Acetolactate synthase small subunit: questions and answers on a designed minibinder

Target, the acetolactate synthase small subunit from Akkermansiaceae (possibly one domain of it): MPTDKPINTISVLVENKFGVLSRVAGLFSGRGYNIHSLNVAPCEDPRFSRMTIDVKEDNEKLDQVIKQLSKLVNVVEVIDYRNAPTVYREIVLVRVRFGQNKTEILQLCDMFRAQVIDATREMLTIEISGGAFRLNRFLDLMGDFDVDMVTRSGKIAVVKPRD
Starting binder, 84 residues: GEAERIYRRRDRRLQSALREALREGLVTSEEYQQVQAEISDLLRLAENADSPPQREQRFSNLAIFVQFLIQIIRIFERAARRNQ

In silico complex, binder last:
């Protein structure tokens, strides 16, 4: 069930050091923020990584988090996506046990442009990528089946260019 | 609840990955000990929560944190292989 708070995304550009990355992530975890996801990937410049952090918190708490992050020496940049339209994507892997309902599952995959990436006699592994609305709707409908595992990458995002 | 079970499963994977990263020199002894202390503190915070909803949220945060650490280790492992 979605909460009544919106999910807000921030991006943090940090030095690509284990101690720095873990310390930044620990600040969120230890302060009781409602974290939806944390994701990290190295940048084109290998000295840096970009963290994407989704939180379900009000604007005042998020403002405080951004201030705290900006004070850290090893944090190069903090981007607050609340103030700009963004394009984001997430990859989800779903493992589902099927019986007589295999065709129904495959039809749902076609509807949402999800892909079966592995299959056994008893299970399908499905990949879907996209924005929140499509992914959440797909996962909601997949709830009618015997879903064994769901794994999510977390969001990556860019600010939309201006005209 | 469910968040605690997820955390415990992920922690077993993390502990294995972290020991391997330490052995391979991808994580320093200082970094290893710092992370173990952080996990211990977050776990204590979750176990001492004031309410069941707060407890579930703190274990959810802890599970997310542990998964994030696994991701960092994998990034550093891939970088190390490319530089050989």
């Amino acid at each position: 069930m979605p909460t009544d708070k919106p999910i807000n995304t921030i991006s943090v550009l940090v030095e690509n050091k284990f101690g720095v990355l873990s310390r930044v992530a620990g600040l969120f975890s230890g302060r009781g923020y409602n974290i939806h996801s944390l994701n990290v990937a190295p940048c084109e410049d290998p000295r840096f990584s970009r963290m994407t952090i989704d939180v379900k918190e009000d604007n005042e708490k998020l403002d405080q988090v951004i201030k705290q992050l900006s004070k850290l020496v090893n944090v190069v940049e903090v981007i607050d996506y609340r103030n700009a339209p963004t394009v984001y994507r997430e990859i989800v892997l779903v493992r589902v046990r099927f019986g007589q309902n295999k065709t129904e599952i495959l039809q749902l995959c076609d509807m949402f442009r999800a892909q079966v990436i592995d299959a056994t006699r008893e299970m399908l592994t499905i990949e879907i990528s996209g924005g929140a609305f499509r992914l959440n709707r797909f996962l909601d409908l997949m709830g009618d089946f015997d879903v064994d595992m769901v794994t999510r990458s977390g969001k990556i995002a860019v600010v939309k260019p201006r005209d | 609840g469910e968040a605690e079970r997820i955390y415990r499963r992920r922690d077993r994977r993390l502990q294995s990955a972290l020991r391997e990263a330490l052995r391979e020199g991808l994580v320093t002894s200082e970094e290893y000990q710092q992370v173990q202390a952080e996990i211990s503190d977050l776990l204590r915070l979750a176990e001492n929560a004031d309410s069941p909803p707060q407890r579930e949220q703190r274990f959810s945060n802890l599970a997310i944190f542990v998964q994030f650490l696994i991701q960092i280790i994998r990034i550093f492992e891939r970088a190390a292989r490319r530089n050989q």

Every structure described here, and every gain, loss or neutral verdict, is a computational estimate, not a laboratory measurement.

What happens when the binder takes the double swap Val27→Ile/Gln34→Asp? Val27 sits in a loop and packs against the target's Phe18. Gln34, on helix 2, only grazes the target's Gly19, Ser22 and Arg23.
Result: The mutant is predicted to be neutral, and the parent sequence stays as it was. Ile27 still packs against Phe18, while Asp34 makes no lasting contact. Ile is only slightly larger than Val and just as oily, which probably explains why that contact survives.

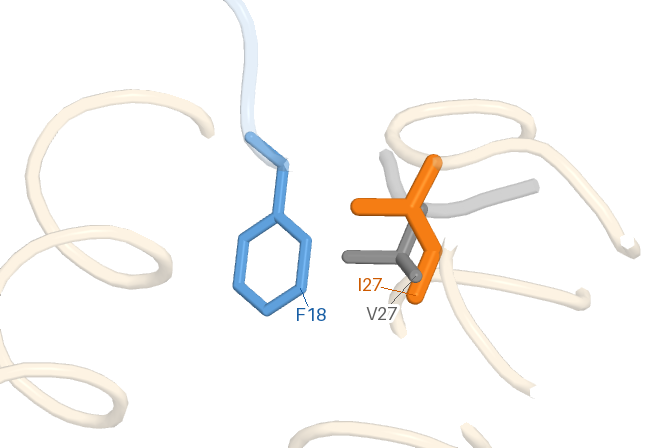
Close-up of Val27→Ile, with the old side chain in gray, the new one in orange and the target's Phe18 in blue. Only one of the repeated predictions is pictured each time, with dashes for its possible hydrogen bonds; the discussion ignores those that don't recur across predictions.

What does Leu45→Gln/Ile75→Tyr do? Leu45, on helix 2, lightly touches the target's Gly30. Ile75, on helix 3, packs against the target's Val40 and Pro42.
Result: This mutant is a better predicted binder, so Gln45 and Tyr75 enter the parent sequence. Tyr75 now packs against Leu21, Val40, Ala41, Pro42 and Ser49 of the target and hydrogen-bonds to Ser49; Gln45 has no steady contact. Some contacts made by the binder's Gln57 and Asn61 are lost. A larger aromatic ring with a polar hydroxyl plausibly suits this mixed surface, though the two swaps were not tested apart.

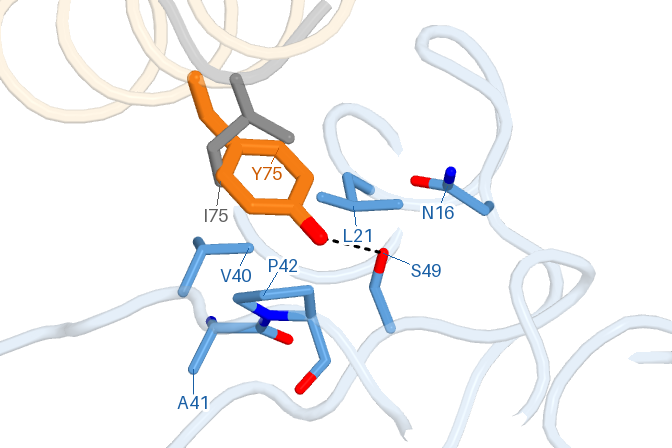
Close-up of Ile75→Tyr beside the target's Asn16, Leu21, Val40, Ala41, Pro42 and Ser49.

Can helix 3 accept Asn61→Val/Phe76→Leu? In the current parent sequence, Asn61 lightly meets the target's Ser29 and Gly32. Phe76 packs against the target's Asn16, Lys17, Phe18 and Leu21.
Result: The pair is predicted to bind far more weakly and is dropped. Val61 packs on Ser29, but Leu76 no longer packs on Lys17, and Tyr75 loses its packing on Leu21. Leu is smaller than Phe and has no aromatic ring, which may leave this patch less well covered; the share owed to Val61 is unknown.

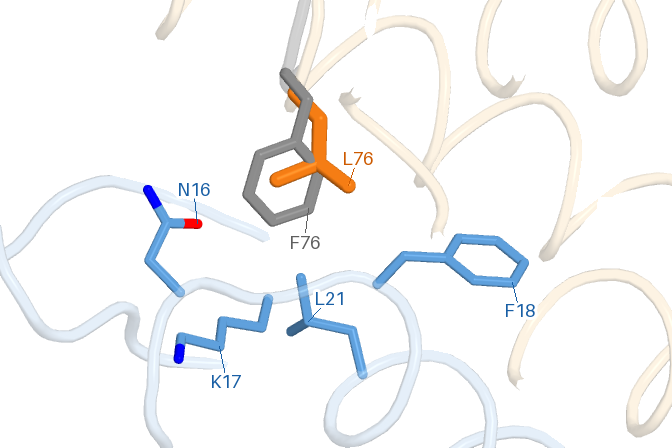
Close-up of Phe76→Leu beside the target's Asn16, Lys17, Phe18 and Leu21.

How does the binder respond to Val27→Gln/Val35→Asn? Val27 in the loop and Val35 on helix 2 both pack against the target's Phe18.
Result: The mutant is predicted to be strongly deleterious, and both valines remain. The model no longer settles on a trustworthy placement for the binder, so no new contacts can be read. Two polar side chains replacing two oily ones around an aromatic residue is a likely cause, but the pair does not show which matters more.

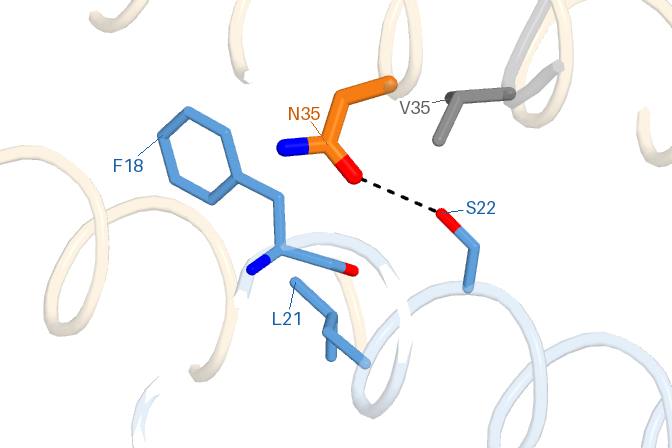
Close-up of Val35→Asn beside the target's Phe18, Leu21 and Ser22.

What follows from Phe65→Lys/Leu69→Gln? Both positions lie on helix 3. Phe65 packs against the target's Ala25, Gly26 and Ser29, and Leu69 packs against its Ser22.
Result: This is a much poorer predicted binder, and the parent sequence is unchanged. The complex again lacks a dependable pose. Placing a charge and a polar amide where two oily side chains had been probably costs much of the packing along the target's helix, without revealing how the cost divides.

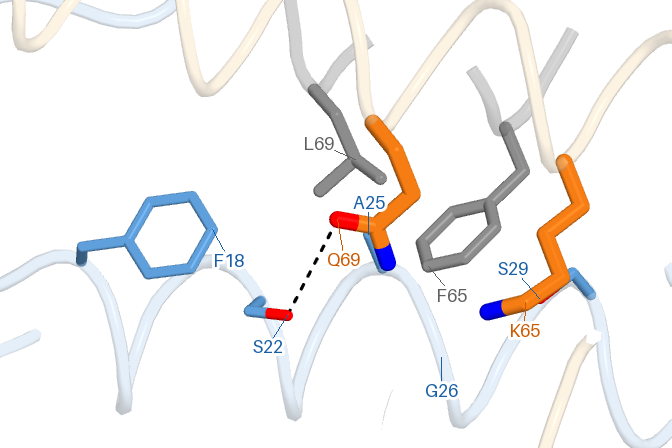
Close-up of Phe65→Lys/Leu69→Gln beside the target's Phe18, Ser22, Ala25, Gly26 and Ser29.

What does Val27→Arg do on its own? The residue being replaced is the loop valine that packs against the target's Phe18.
Result: The mutant is predicted to be very harmful, and Val27 stays. No reliable arrangement of the complex emerges. Because this swap stands alone, the loss belongs to it: a long, charged side chain seems a poor replacement for a small oily one here, and the target's nearby Lys17, also positive, may add to the problem.

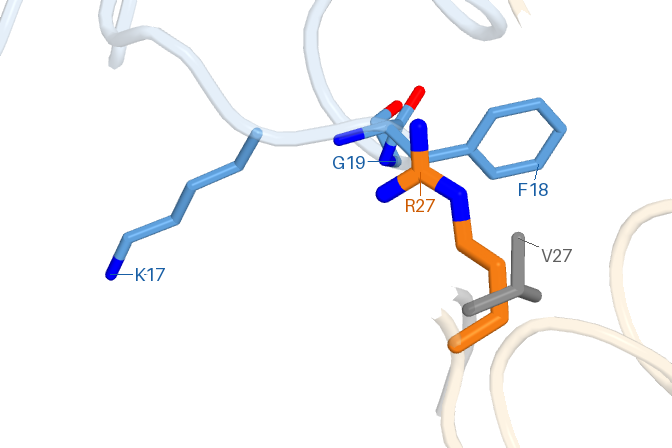
Close-up of Val27→Arg, laid onto the earlier design's pose, beside the target's Lys17, Phe18 and Gly19.

What about Phe68→His/Phe76→Trp? Both are on helix 3. Phe68 packs against the target's Ile35, Ser37 and Leu38, and Phe76 packs against its Asn16, Lys17, Phe18 and Leu21.
Result: The pair is predicted to bind far more weakly and goes no further. The modelled complex loses its well-defined placement. His is more polar than Phe, and Trp is bulkier, so either could disturb the fit; the test cannot separate them.

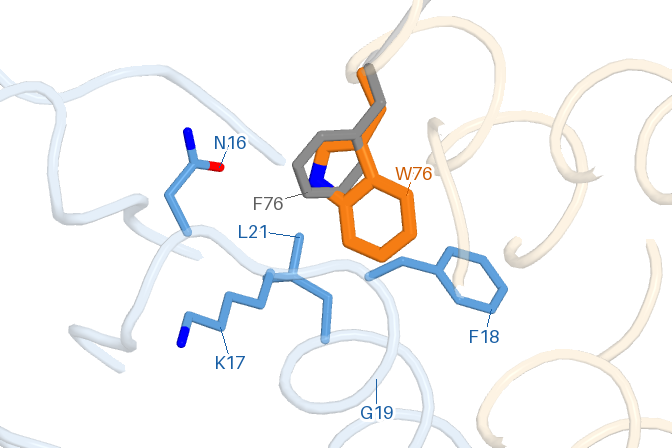
Close-up of Phe76→Trp, laid onto the earlier design's pose, beside the target's Asn16, Lys17, Phe18, Gly19 and Leu21.

Does the middle of helix 3 tolerate Ile72→Arg/Ile73→Tyr? Ile72 packs against the target's Phe18 and Leu21, and its neighbor Ile73 also packs against Phe18.
Result: The mutant is predicted to be severely deleterious, leaving both isoleucines in place. There is no dependable pose from which to read new contacts. A charged Arg facing two oily target residues is a plausible cause, although the larger Tyr73 may contribute too.

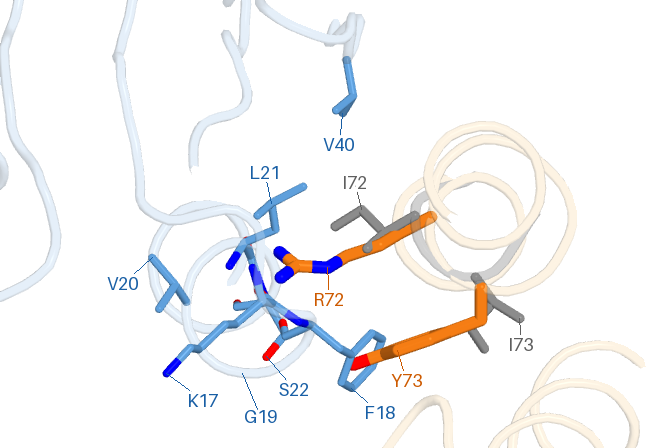
Close-up of Ile72→Arg/Ile73→Tyr, laid onto the earlier design's pose, beside the target's Lys17, Phe18, Gly19, Val20, Leu21, Ser22 and Val40.

What changes with Glu38→Gln/Leu42→Gln on helix 2? Glu38 makes slight contact with the target's Gly26, and Leu42 makes slight contact with its Ser29 and Gly30.
Result: The mutant is predicted to bind more tightly, and both glutamines join the parent sequence. Gln38 hydrogen-bonds to the backbone of the target's Ser22. Gln42 hydrogen-bonds to Ser29 and packs on Ser29 and Gly30. Elsewhere, Gln57 and Asn61 regain contacts with the target's loop, while Tyr75 gives up its packing on Leu21. Uncharged polar side chains appear to suit this small, polar stretch, with credit shared between the two.

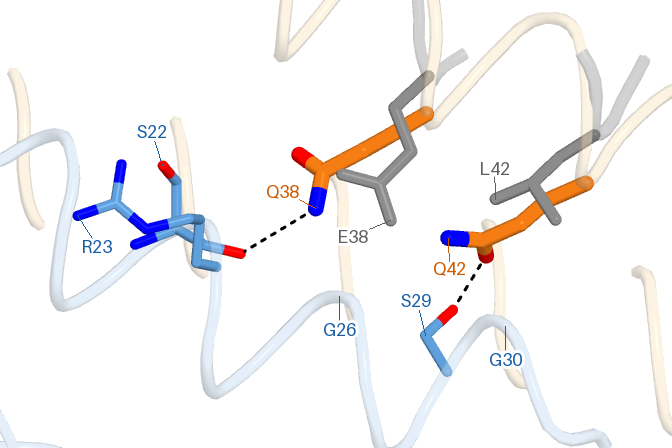
Close-up of Leu42→Gln/Glu38→Gln beside the target's Ser22, Arg23, Gly26, Ser29 and Gly30.

What is the effect of Val27→Ile/Phe65→Val? Val27 still packs against the target's Phe18, and Phe65 against its Ala25, Gly26 and Ser29.
Result: This is a far poorer predicted binder, and neither swap is kept. Ile27 holds its contact with Phe18, but Val65 packs only on Ser29. The shrinkage at position 65 is the likelier problem, since Ile27 was neutral in its earlier pairing, but this mutant does not isolate it.

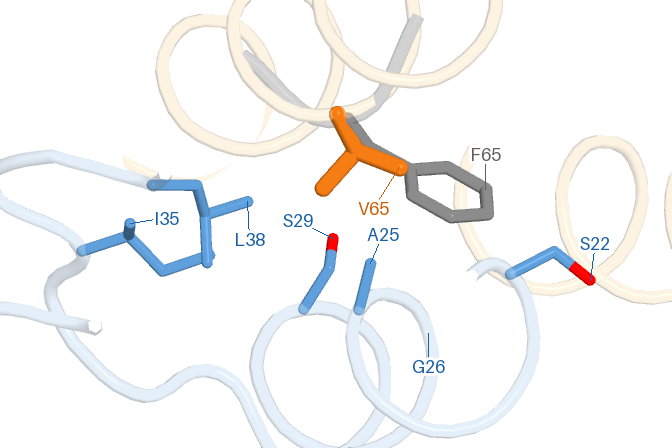
Close-up of Phe65→Val beside the target's Ser22, Ala25, Gly26, Ser29, Ile35 and Leu38.

What does Gln38→Glu/Leu69→Phe do? Gln38 hydrogen-bonds to the backbone of the target's Ser22, while Leu69 packs against Phe18 and Ser22.
Result: The mutant is predicted to be strongly harmful, so Gln38 and Leu69 remain. Glu38 keeps only slight contact with Ser22 and Gly26. Phe69 still packs on Phe18 and Ser22, yet the binder's Phe68 loses its packing on the target's Leu21. The bulk of Phe69 may crowd the helix, but the contacts alone do not account for so large a drop.

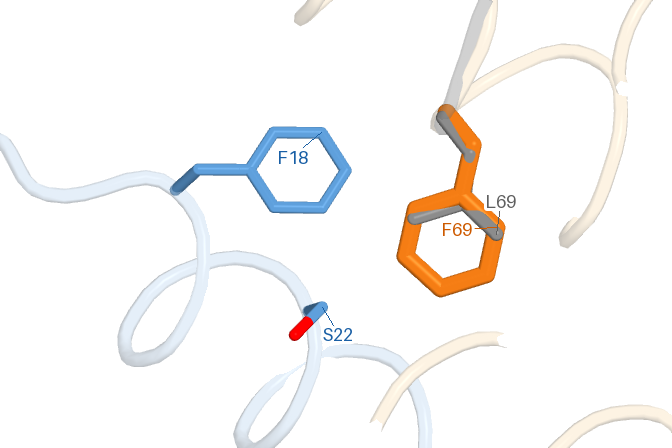
Close-up of Leu69→Phe beside the target's Phe18 and Ser22.

How does Leu18→Phe/Leu69→Ala fare? The binder's Leu18, on helix 1, lightly touches the target's Phe18, and Leu69 on helix 3 packs against Phe18 and Ser22.
Result: The pair is predicted to bind far more weakly and is set aside. The binder's new Phe18 packs on the target's Phe18, but Ala69 has only slight contact with it. Ala is much smaller than Leu, so lost packing at position 69 is a reasonable suspect, unproven because the swaps came together.

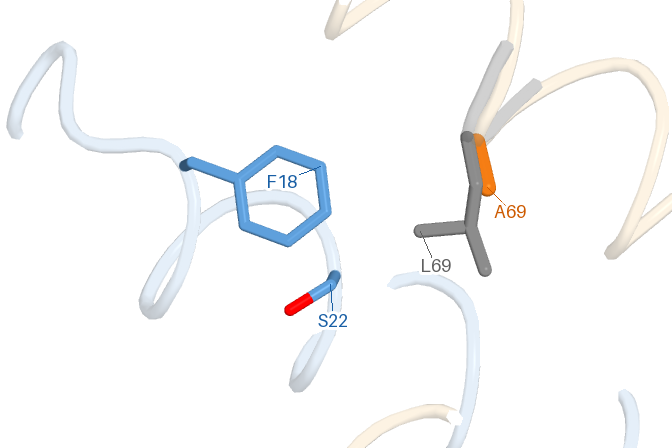
Close-up of Leu69→Ala beside the target's Phe18 and Ser22.

What if only Ile72→Asn is made? Ile72 packs against the target's Phe18 and Leu21.
Result: The mutant is a poorer predicted binder, and Ile72 stays. Asn72 packs on Val40 instead, and Tyr75 loses a hydrogen bond to the target's Asn16. New packing by the binder's Leu18 and Phe65 does not make up the difference. This swap was tested alone, and the likely reason is that a polar side chain matches Phe18 and Leu21 less well than an oily one.

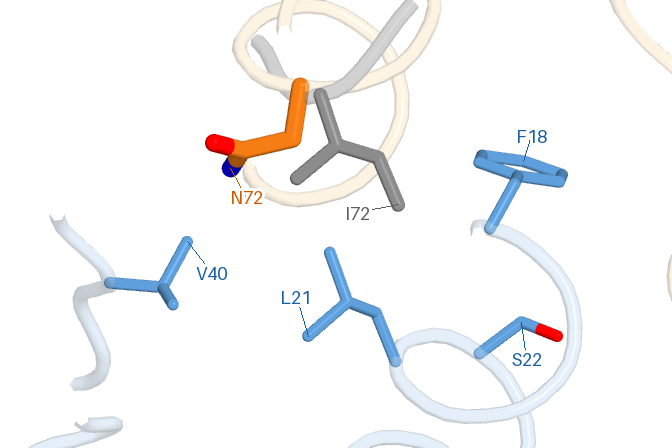
Close-up of Ile72→Asn beside the target's Phe18, Leu21, Ser22 and Val40.

What does Glu31→His/Phe76→Tyr change? Glu31, on helix 2, packs on the target's Phe18 and Gly19 and hydrogen-bonds to the backbone of Gly19. Phe76 packs on Asn16, Lys17, Phe18 and Leu21.
Result: The pair is predicted to be neutral, and the parent sequence is retained. His31 keeps the packing but loses the hydrogen bond. Tyr76 gains hydrogen bonds with Asn16 and with the backbone of Asn16, Lys17 and Phe18, while still packing on Lys17, Phe18 and Leu21. Keeping an aromatic ring probably preserves much of the fit, and gains and losses may offset each other.

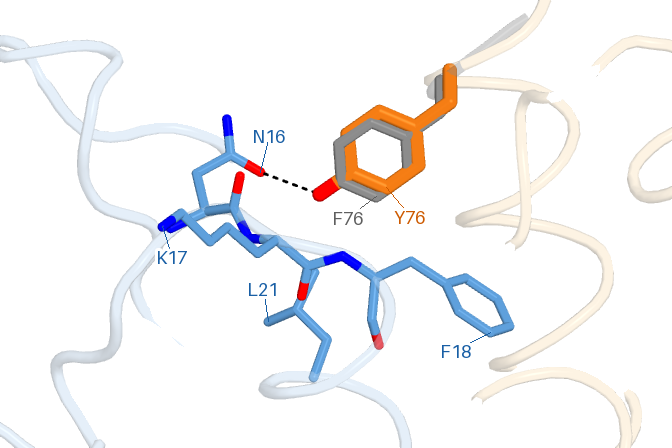
Close-up of Phe76→Tyr beside the target's Asn16, Lys17, Phe18 and Leu21.

Does Gln57→Leu/Arg58→Phe matter at the start of helix 3? Gln57 packs on the target's Asn34, and Arg58 has slight contact with its Gly30, Arg31 and Gly32.
Result: The mutant is predicted to be harmless but no improvement, so it is not carried forward. Leu57 still packs on Asn34, and Phe58 now packs on Gly32. The added oily surface evidently finds little extra to hold on to here.

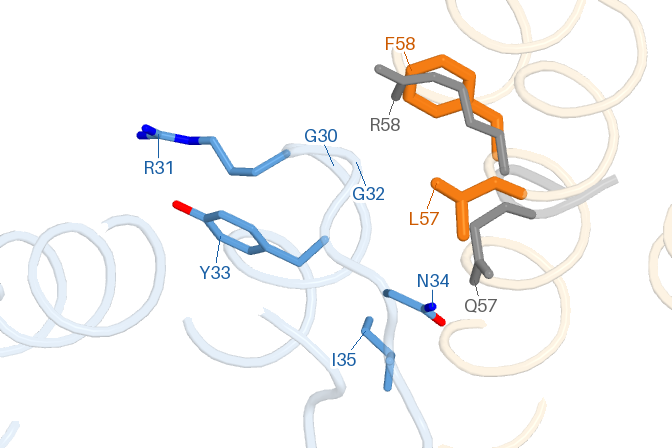
Close-up of Gln57→Leu/Arg58→Phe beside the target's Gly30, Arg31, Gly32, Tyr33, Asn34 and Ile35.

What about Asp11→Leu/Gln36→Leu? Asp11 on helix 1 and Gln36 on helix 2 have no steady contact with the target.
Result: The outcome is predicted to be neutral, and the original pair remains. Neither leucine reaches the target. Being away from the interface is the simplest explanation for the lack of effect.

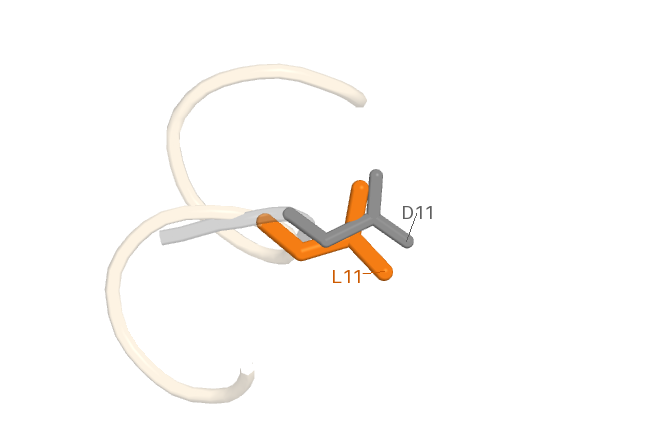
Close-up of Asp11→Leu, with no target residue close enough to be drawn.

Can Gln42→Ser/Asn61→His be accommodated? Gln42 hydrogen-bonds to the target's Ser29 and packs on Ser29 and Gly30. Asn61 packs on Ser29 and Ile35 and hydrogen-bonds to the backbone of Tyr33.
Result: This mutant is predicted to bind more weakly, and both original residues stay. Ser42 merely brushes Ser29, and His61 packs on Gly32 instead. Gln57, Ile64 and Phe68 each lose a contact too. The short Ser side chain probably cannot replace what Gln42 does, though His61 may share the blame.

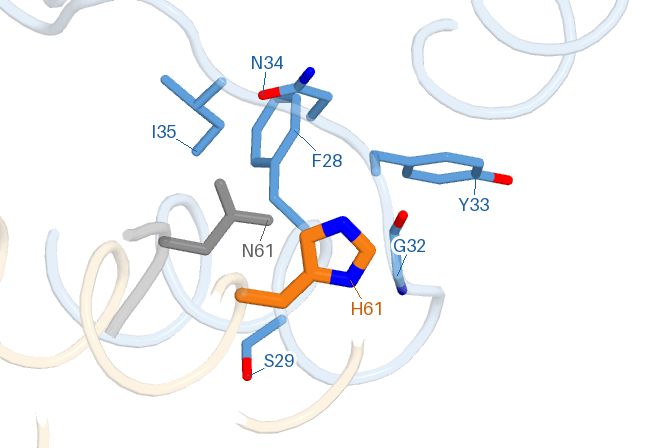
Close-up of Asn61→His beside the target's Phe28, Ser29, Gly32, Tyr33, Asn34 and Ile35.

And what does Ile72→Leu do as a single swap? Ile72 packs against the target's Phe18 and Leu21.
Result: The mutant is predicted to be beneficial, and Leu72 enters the parent sequence. It packs on Phe18 and Leu21 and adds Ser22. Gln42 gains a hydrogen bond to the backbone of Gly26, while Phe68 trades Leu21 for Asn39. Leu is as oily as Ile but branches differently, which may suit this patch better.

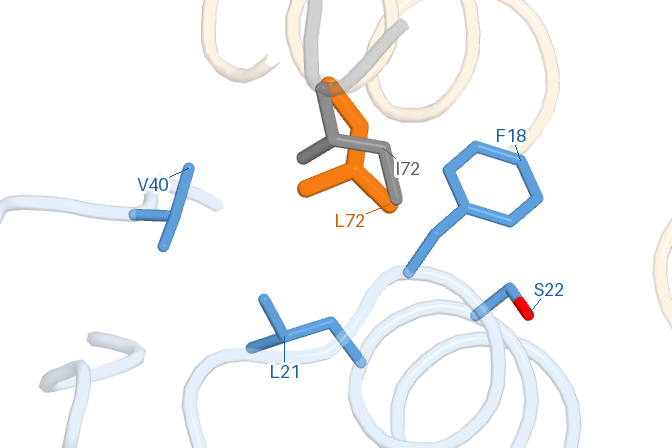
Close-up of Ile72→Leu beside the target's Phe18, Leu21, Ser22 and Val40.

Which sequence is the best overall? It is this last mutant, which carries Glu38→Gln, Leu42→Gln, Leu45→Gln, Ile72→Leu and Ile75→Tyr, and is predicted to bind far more tightly than the starting design.
Final binder: GEAERIYRRRDRRLQSALREALREGLVTSEEYQQVQAQISDQLRQAENADSPPQREQRFSNLAIFVQFLIQLIRYFERAARRNQ

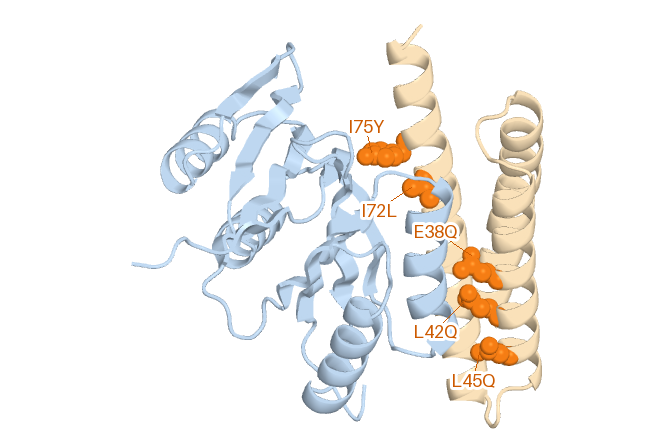
The whole final complex, with the target in pale blue, the binder in pale orange and the side chains that differ from the start as orange spheres.

What, then, does this target want from a binder? The predictions favor an oily face on helix 3, supported by the loop and helix 2, around the target's Phe18. Position 27 should stay small and oily: Ile is tolerated in one pairing, while Arg alone is very harmful. Position 72 gives the clearest lesson, because single swaps show Leu improving on Ile and Asn falling behind it. Leu69 is best kept, since Gln, Phe and Ala all appear in much weaker mutants, though always with a partner. The same caution applies to Phe65, where Lys and Val fared badly, and to Val35, Phe68 and Ile73, each changed only once and in a pair. At position 76 an aromatic ring of moderate size looks suitable: Phe serves well and Tyr is tolerated, while Leu and Trp occur in failing pairs.

Polar side chains have their place too. Gln at 38 and 42 suits the stretch from Ser22 to Gly30, and Tyr75 suits the strand surface around Val40, Pro42 and Ser49, although each gain came from a pair. Asn61 is worth keeping for the loop at Tyr33 and Ile35, with the same reservation. Positions 11 and 36 offer little to gain, and the changes tried at 57 and 58 bring no benefit. Above all, the predictions advise against putting charge or polarity where the binder covers Phe18 and Leu21.